Nanobody mutations against a Hyphomicrobiales ester cyclase

The binder covered a patch of this ester cyclase where a helix lay beside exposed strands, mixing small hydrophobic side chains with charged ones. All structures, and every verdict on whether binding rose, fell or held, came from computation rather than measurement.

Target sequence: MSITDNKALVARFYEAFNTDNADIFRTVLSPVWTDHPEAPGQIPGPEGLIGVVGTFRKAFEGLHITPEQVVAEADHVVVRIRLEGHHIKDFYGHAPSGKHAVFHGMDMHRIENGAIAETWHFEDFSSLVT

Starting nanobody: EVQLVESGGGLVQAGGFLRLSCELRGSTFSDYAMAWFRQAPGKEREFVAGMYRGAYYAEFVKGRFTISRDNAKSTVYLQMSSLKPEDTAIYFCARSTKPYYLNDEDFYAYWGRGTQVTVSS

Structure prediction before any mutation:
């Protein structure tokens, strides 16, 4: 696949996140997709991600991810992201702030056989700590 | 048919201000990312600012420009301040495809004709 095709595939991943669309996740992710790091209790593959997104959406009302900047080379796509939402419930031990929260991060996706095979991600959740 | 109509360009002295406007006609506005790109003579078109819910800016903006949108008027704005001669360019408004990246022109389906901004020293 071309670099443009890889970027388009990864853009659909963020569309799935923002629409909470399990079918798109199952289409764009490898059945054996791996996430680095894994969330507590996350199973491999698209079903694991669907669960993690669900947990995120329970804690943050109006959850949205903006793919701000993309860089791609060979079979890798790196995206600088902005996550935001209204923090209304516990999130992995962090009490809700009751406020609009913004988190910056980066995802790196490896494409194999027309699907996202692996994702490495880092998010700056430091605003959850007083 | 989707149409983007830019306005607000013109001639201004260095250090001056301009507000560009772009009205989207013929489609829903709130569901799409909107961006401003610019093209100076002899240069490739480059990203200036984009937004869906949050805004993202090219590094050369350095806090001098602000993108905003008014969904009721189907209009996106670029407030430009502290203008420099190197900001001289044709400024284009664009609307994204459904999957998008804010900074990547390949993910914008509809483009305005552009509005000229000229900054004199």
């Amino acid at each position: 696949m071309s670099i443009t095709d890889n970027k388009a595939l990864v853009a659909r991943f963020y569309e799935a996140f923002n629409t909470d669309n399990a079918d798109i996740f199952r289409t764009v992710l490898s059945p054996v997709w791996t996430d680095h790091p894994e969330a507590p209790g996350q199973i491999p593959g698209p079903e694991g991600l669907i669960g993690v997104v669900g947990t995120f959406r329970k804690a943050f009302e109006g959850l949205h991810i903006t793919p701000e900047q993309v860089v791609a080379e060979a079979d890798h796509v790196v995206v600088r992201i902005r996550l935001e939402g209204h923090h209304i419930k516990d999130f992995y031990g962090h009490a809700p702030s009751g406020k609009h929260a913004v988190f910056h991060g980066m995802d790196m996706h490896r494409i194999e056989n027309g699907a996202i095979a692996e994702t490495w991600h880092f998010e700056d959740f430091s605003s959850l700590v007083t | 048919e989707v149409q983007l109509v830019e306005s607000g360009g013109g001639l201004v002295q260095a250090g001056g201000f301009l507000r560009l406007s772009c009205e989207l006609r013929g489609s829903t506005f709130s569901d799409y990312a909107m961006a401003w790109f610019r093209q100076a003579p002899g240069k490739e078109r480059e990203f200036v600012a984009g937004m869906y819910r949050g805004a993202y800016y090219a590094e050369f903006v350095k806090g001098r420009f602000t993108i905003s949108r008014d969904n009721a008027k189907s209009t996106v704005y670029l407030q430009m301040s502290s203008l420099k001669p190197e900001d001289t360019a044709i400024y284009f408004c664009a609307r994204s495809t459904k999957p998008y990246y804010l900074n990547d022109e390949d993910f914008y389906a509809y483009w305005g004709r552009g509005t000229q901004v000229t900054v004199s020293s």

Residues were numbered sequentially along each chain, not by an antibody scheme. In the starting model, the binder's CDR3 reached from the target's helix, around Lys7 and Ala11, to the strand at Thr66 through Val70. CDR2 lay against the strands near the target's His64 and Arg80. Each candidate mutated the running best and was compared with it.

The first candidate changed Arg53 to Asn, Tyr100 to Trp and Tyr101 to Trp, and predicted binding was far weaker. No reliable pose emerged. Arg53 had hydrogen-bonded to the target's Gly62 backbone, Tyr100 to its His64, and Tyr101 to its Lys7 and Ala11 backbone. Tryptophan lacks tyrosine's hydroxyl and needs more room, but no single mutation could be blamed.

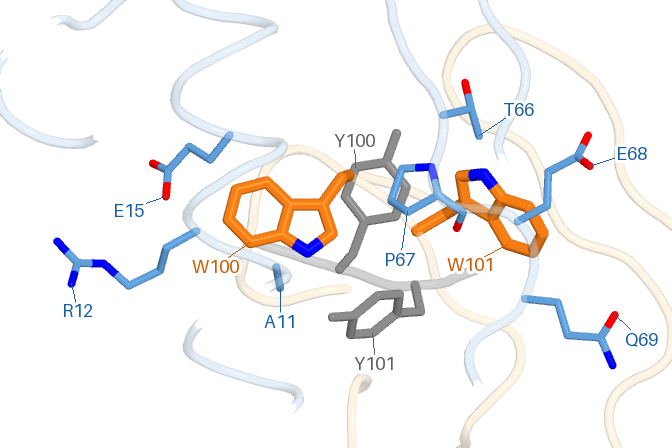
Tyr100 and Tyr101 to Trp, overlaid on the earlier pose near target Ala11 and Pro67, with old side chains gray, new ones orange and target residues blue. In every panel, a dashed line is a polar contact in that particular model; the discussion ignores those that don't recur across predictions.

With Tyr100 to His and Asp106 to Asn, predicted affinity fell steeply, and the placement became uncertain. Histidine may have been too short to reproduce tyrosine's contacts with the target's His64, Thr66 and Pro67. Asp106 had only grazed target Thr4 and Lys7, though its charge may have mattered.

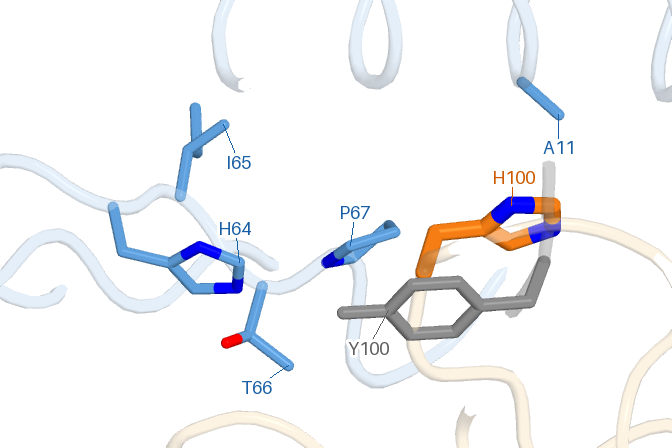
Tyr100 to His, overlaid on the earlier pose near target His64, Thr66 and Pro67.

Gly54 to Arg with Phe107 to Met was predicted to bind much worse, yielding no dependable complex. The arginine put positive charge near the target's Arg82, while methionine replaced a flat ring resting on target Lys7 and Ala8. Either could have hurt.

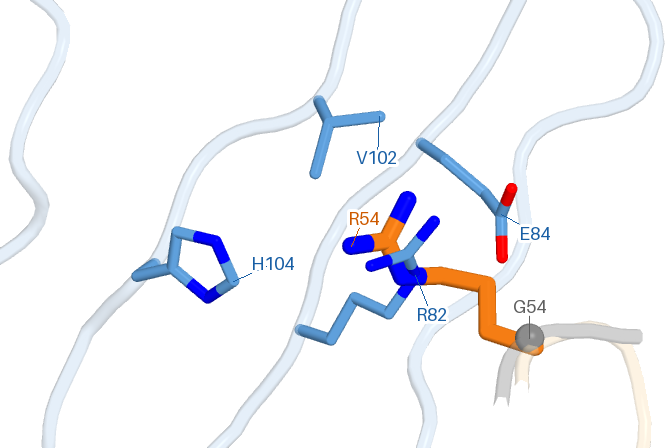
Gly54 to Arg, overlaid on the earlier pose near target Arg82 and Glu84.

Tyr100 to Phe with Asn103 to Thr ranked higher and became the running best. Phe100 gave up the bond to target His64, which the binder's Tyr52 took over, and only brushed Pro67. Thr103 hydrogen-bonded to the target's Glu68 backbone but lost asparagine's contacts with Gln69 and Val70. These exchanges did not clearly explain the gain.

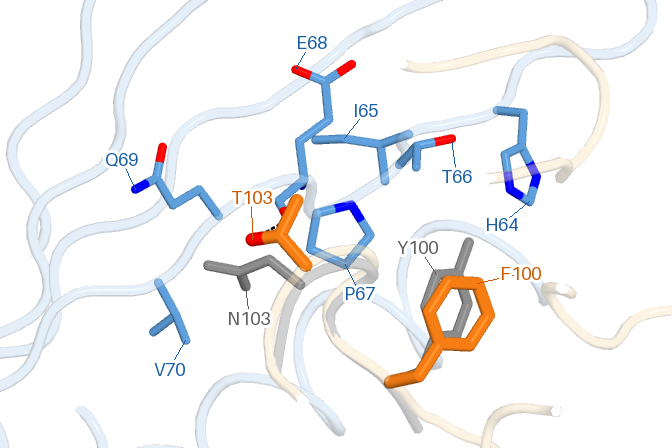
Tyr100 to Phe and Asn103 to Thr beside target Pro67, Glu68 and Gln69.

Gly54 to Ser with Pro99 to Leu left predicted binding about the same and was not kept. Ser54 added hydrogen bonds to the target's Arg82 and Glu84, and Leu99 covered Ala11, Arg12 and Glu15 as proline had. The binder's Tyr52 lost its hold on target His64 and Thr66, perhaps offsetting the additions.

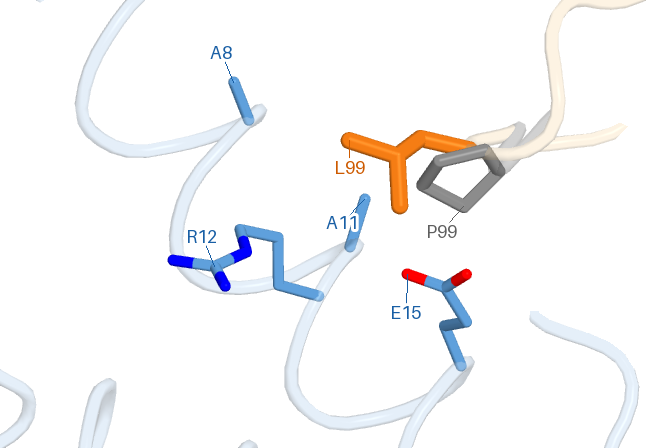
Pro99 to Leu against target Ala11, Arg12 and Glu15.

Lys98 to Arg with Phe100 to Tyr was predicted to diminish binding greatly, leaving no trustworthy pose. Lys98 had made no lasting contact, and Phe100 had scarcely met target Pro67, so the contacts offered no explanation for such conservative mutations faring so poorly.

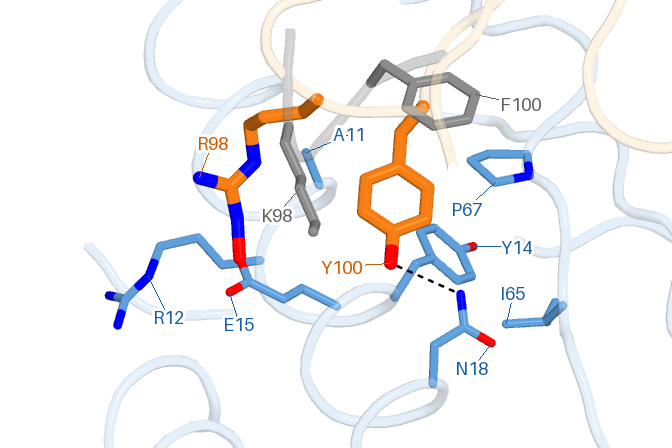
Lys98 to Arg and Phe100 to Tyr near target Glu15 and Pro67.

Next came Tyr52 to Gly, Tyr101 to Trp and Leu102 to Thr, which ranked far lower and could not be placed reliably. Glycine removed the ring lying on target His64 and Thr66. Tryptophan enlarged a side chain already nestled among target Ala11, Pro67, Val70 and Val79. Threonine, which branches near the backbone, may have disturbed Leu102's main-chain bonds to target Pro67 and Glu68.

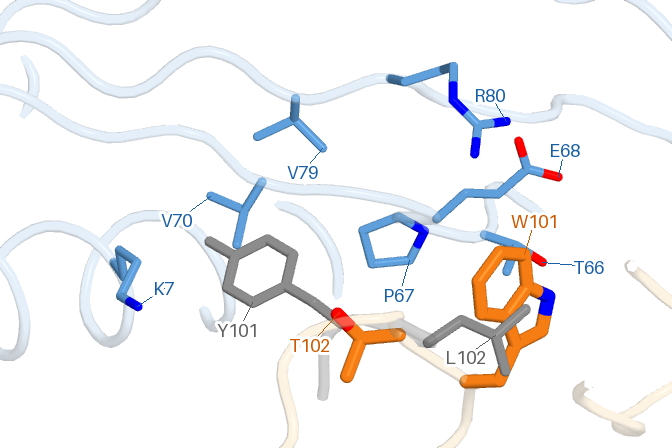
Tyr101 to Trp and Leu102 to Thr, overlaid on the earlier pose near target Pro67, Glu68 and Val70.

For Tyr52 to His, Phe100 to Tyr and Asp104 to Gln, predicted affinity fell sharply, with no settled pose. Neutral glutamine could not replace Asp104's salt bridge to target Lys7. That was a plausible cost, though inseparable from the smaller ring beside target His64 and the added hydroxyl near Pro67.

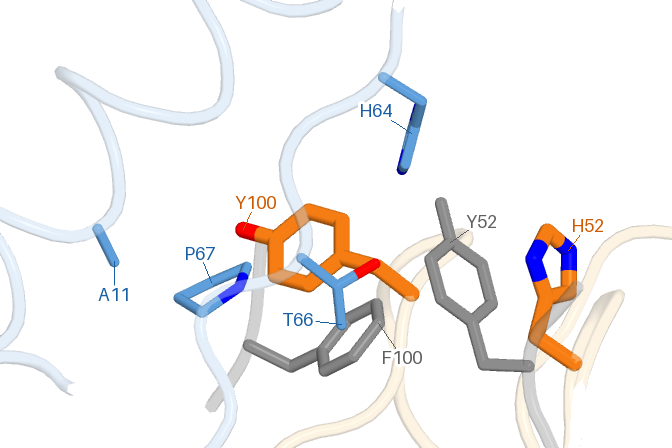
Tyr52 to His and Phe100 to Tyr, overlaid on the earlier pose near target His64 and Pro67.

Lys98 to Arg with Pro99 to Leu was predicted to boost binding, and both were carried forward. Arg98 formed a salt bridge with the target's Glu15, which lysine had not steadily reached. Leu99 kept proline's helix contacts, and the binder's Phe100 settled onto target Pro67. Neither mutation had helped in its earlier pairing, so leucine may have given the loop the freedom to position arginine.

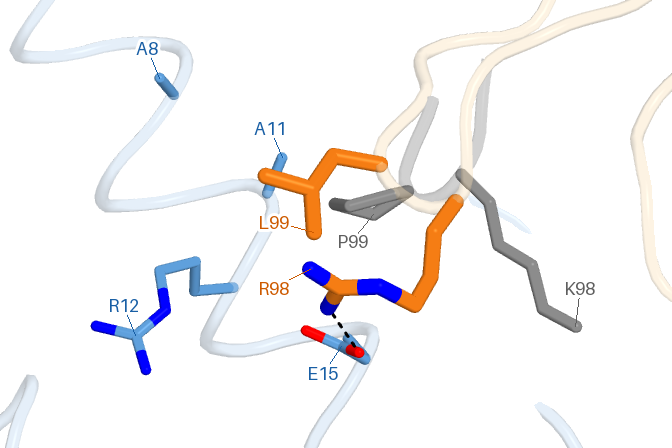
Lys98 to Arg and Pro99 to Leu against target Ala11, Arg12 and Glu15.

Tyr56 to Val, Arg98 to Val and Asp104 to Tyr made predicted binding much weaker and the pose uncertain. They removed the charges paired with target Glu15 and Lys7, along with a ring that lay on Glu68 and hydrogen-bonded to Arg80. Small, nonpolar valine seemed ill suited to such charged surroundings.

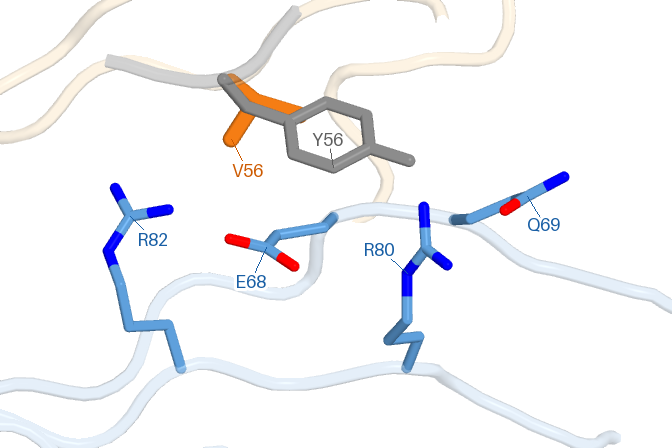
Tyr56 to Val, overlaid on the earlier pose near target Glu68 and Arg80.

Phe100 to Ile, Tyr101 to Thr and Thr103 to Val ranked much lower, without a credible complex. Threonine was probably too short to span the target's helix and strands as Tyr101 had. Isoleucine replaced the ring on target Pro67, and valine lacked Thr103's hydroxyl for bonding to the Glu68 backbone.

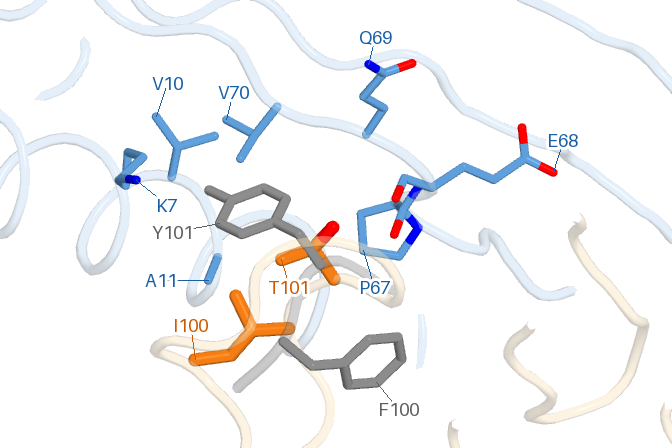
Phe100 to Ile and Tyr101 to Thr, overlaid on the earlier pose near target Ala11, Pro67 and Val70.

Tyr52 to Leu with Tyr101 to Trp was predicted to bind far worse, and its placement was unreliable. Leucine replaced the ring on target His64 and Thr66. Every candidate altering Tyr101 had now fared badly, suggesting that its site suited tyrosine's shape and hydroxyl, although it was never mutated alone.

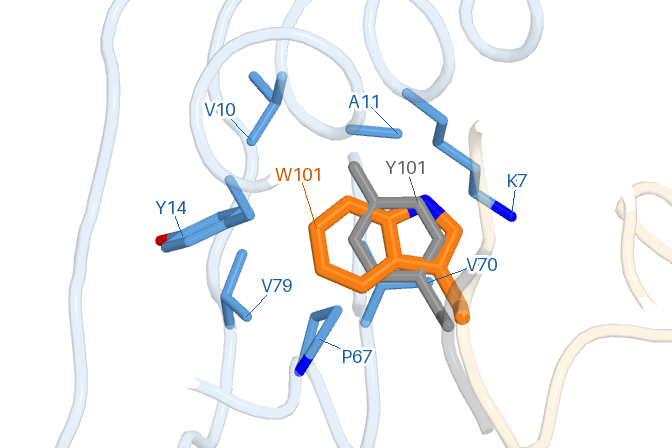
Tyr101 to Trp near target Lys7, Ala11, Pro67 and Val79.

After Arg98 to Lys and Thr103 to Asn, predicted affinity fell. Asn103 regained contact with target Gln69 and the Val70 backbone, but the salt bridge to Glu15 disappeared and the binder's Phe100 loosened from target Pro67. Losing arginine's reach seemed the likelier cost.

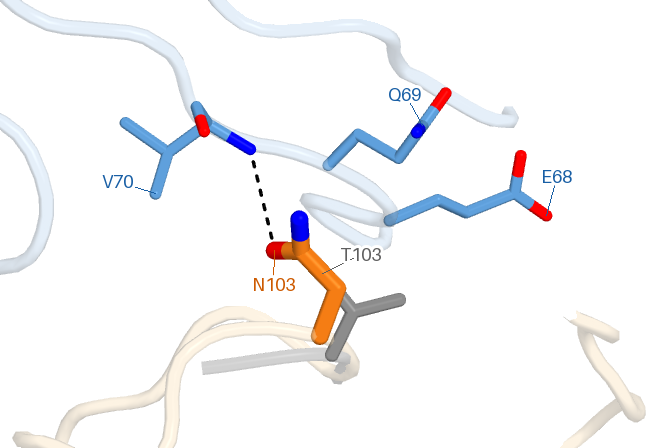
Thr103 to Asn beside target Glu68, Gln69 and Val70.

Tyr52 to Lys, Phe100 to Tyr and Thr103 to Asn gave stronger predicted binding and became the running best. Lys52 made no persistent contact, Tyr100 stayed on target Pro67, and Asn103 again engaged Gln69 and the Val70 backbone, this time with the binder's Arg98 retained. The binder's Arg53 also bonded to the target's Gly62 backbone, and its Asp106 paired with target Lys7. The credit could not be divided, but a ring at binder position 52 proved dispensable here.

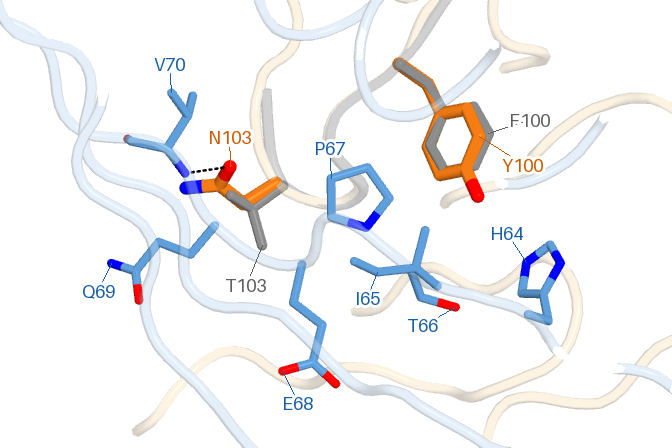
Phe100 to Tyr and Thr103 to Asn beside target Pro67, Gln69 and Val70.

Arg53 to Gln with Phe107 to Trp was predicted to diminish binding severely, and no convincing pose remained. Glutamine lacked the length and charge of an arginine that touched target Gly62, His64 and Glu84. Tryptophan may have crowded the target helix at Lys7 and Ala8.

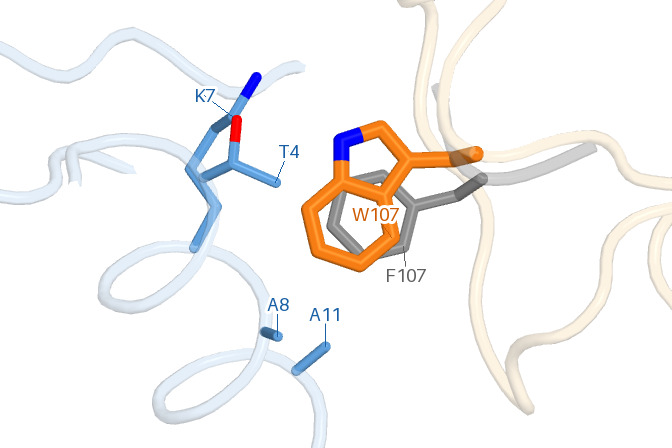
Phe107 to Trp, overlaid on the earlier pose near target Lys7 and Ala8.

Arg53 to Tyr, Tyr56 to Phe and Asn103 to Asp ranked far lower, with the binding position unresolved. Beyond losing arginine's contacts, this removed the hydroxyl bonding to target Gln69 and set a negative charge near target Glu68, where repulsion was plausible.

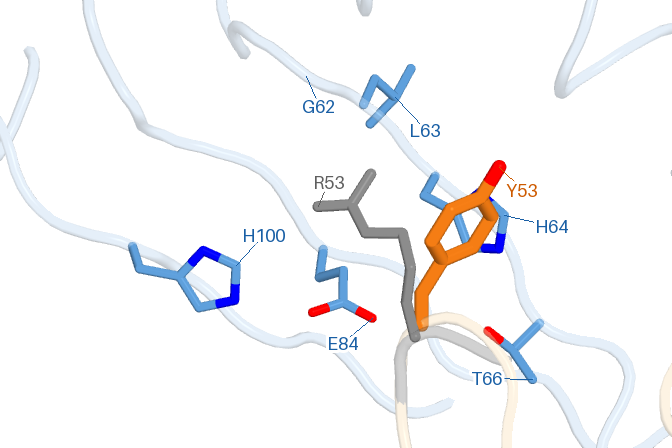
Arg53 to Tyr, overlaid on the earlier pose near target Gly62, His64 and Glu84.

The best design overall came from the fourteenth candidate. It differed from the start by Tyr52 to Lys, Lys98 to Arg and Pro99 to Leu, and was predicted to bind far better, although its modelled interface was only moderately confident.

Final nanobody: EVQLVESGGGLVQAGGFLRLSCELRGSTFSDYAMAWFRQAPGKEREFVAGMKRGAYYAEFVKGRFTISRDNAKSTVYLQMSSLKPEDTAIYFCARSTRLYYLNDEDFYAYWGRGTQVTVSS

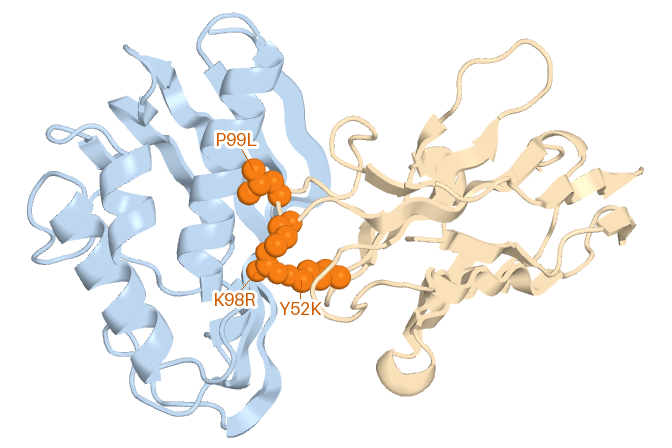
The final complex, with the target pale blue, the binder pale orange and side chains differing from the start as orange spheres.

The predictions favored a binder with Tyr101 lodged between the target's helix and strands, and the backbone of Leu102 and Asn103 paired with target Pro67 and Glu68. Along the helix, they favored Arg98, alongside Leu99, facing target Glu15, Asp104 and Asp106 facing Lys7, and Phe107 on Lys7 and Ala8. Binder position 100 accepted Tyr or Phe, and position 103 the neutral, polar Asn or Thr, each depending on the accompanying mutations. In CDR2, the favored residues were Arg53 near target Gly62 and Glu84, and Tyr56 across Gln69 and Arg80. The predictions argued against resizing Tyr101, replacing Arg53, Tyr56 or Phe107, and removing the charges facing the helix, though all these warnings came from combined mutations.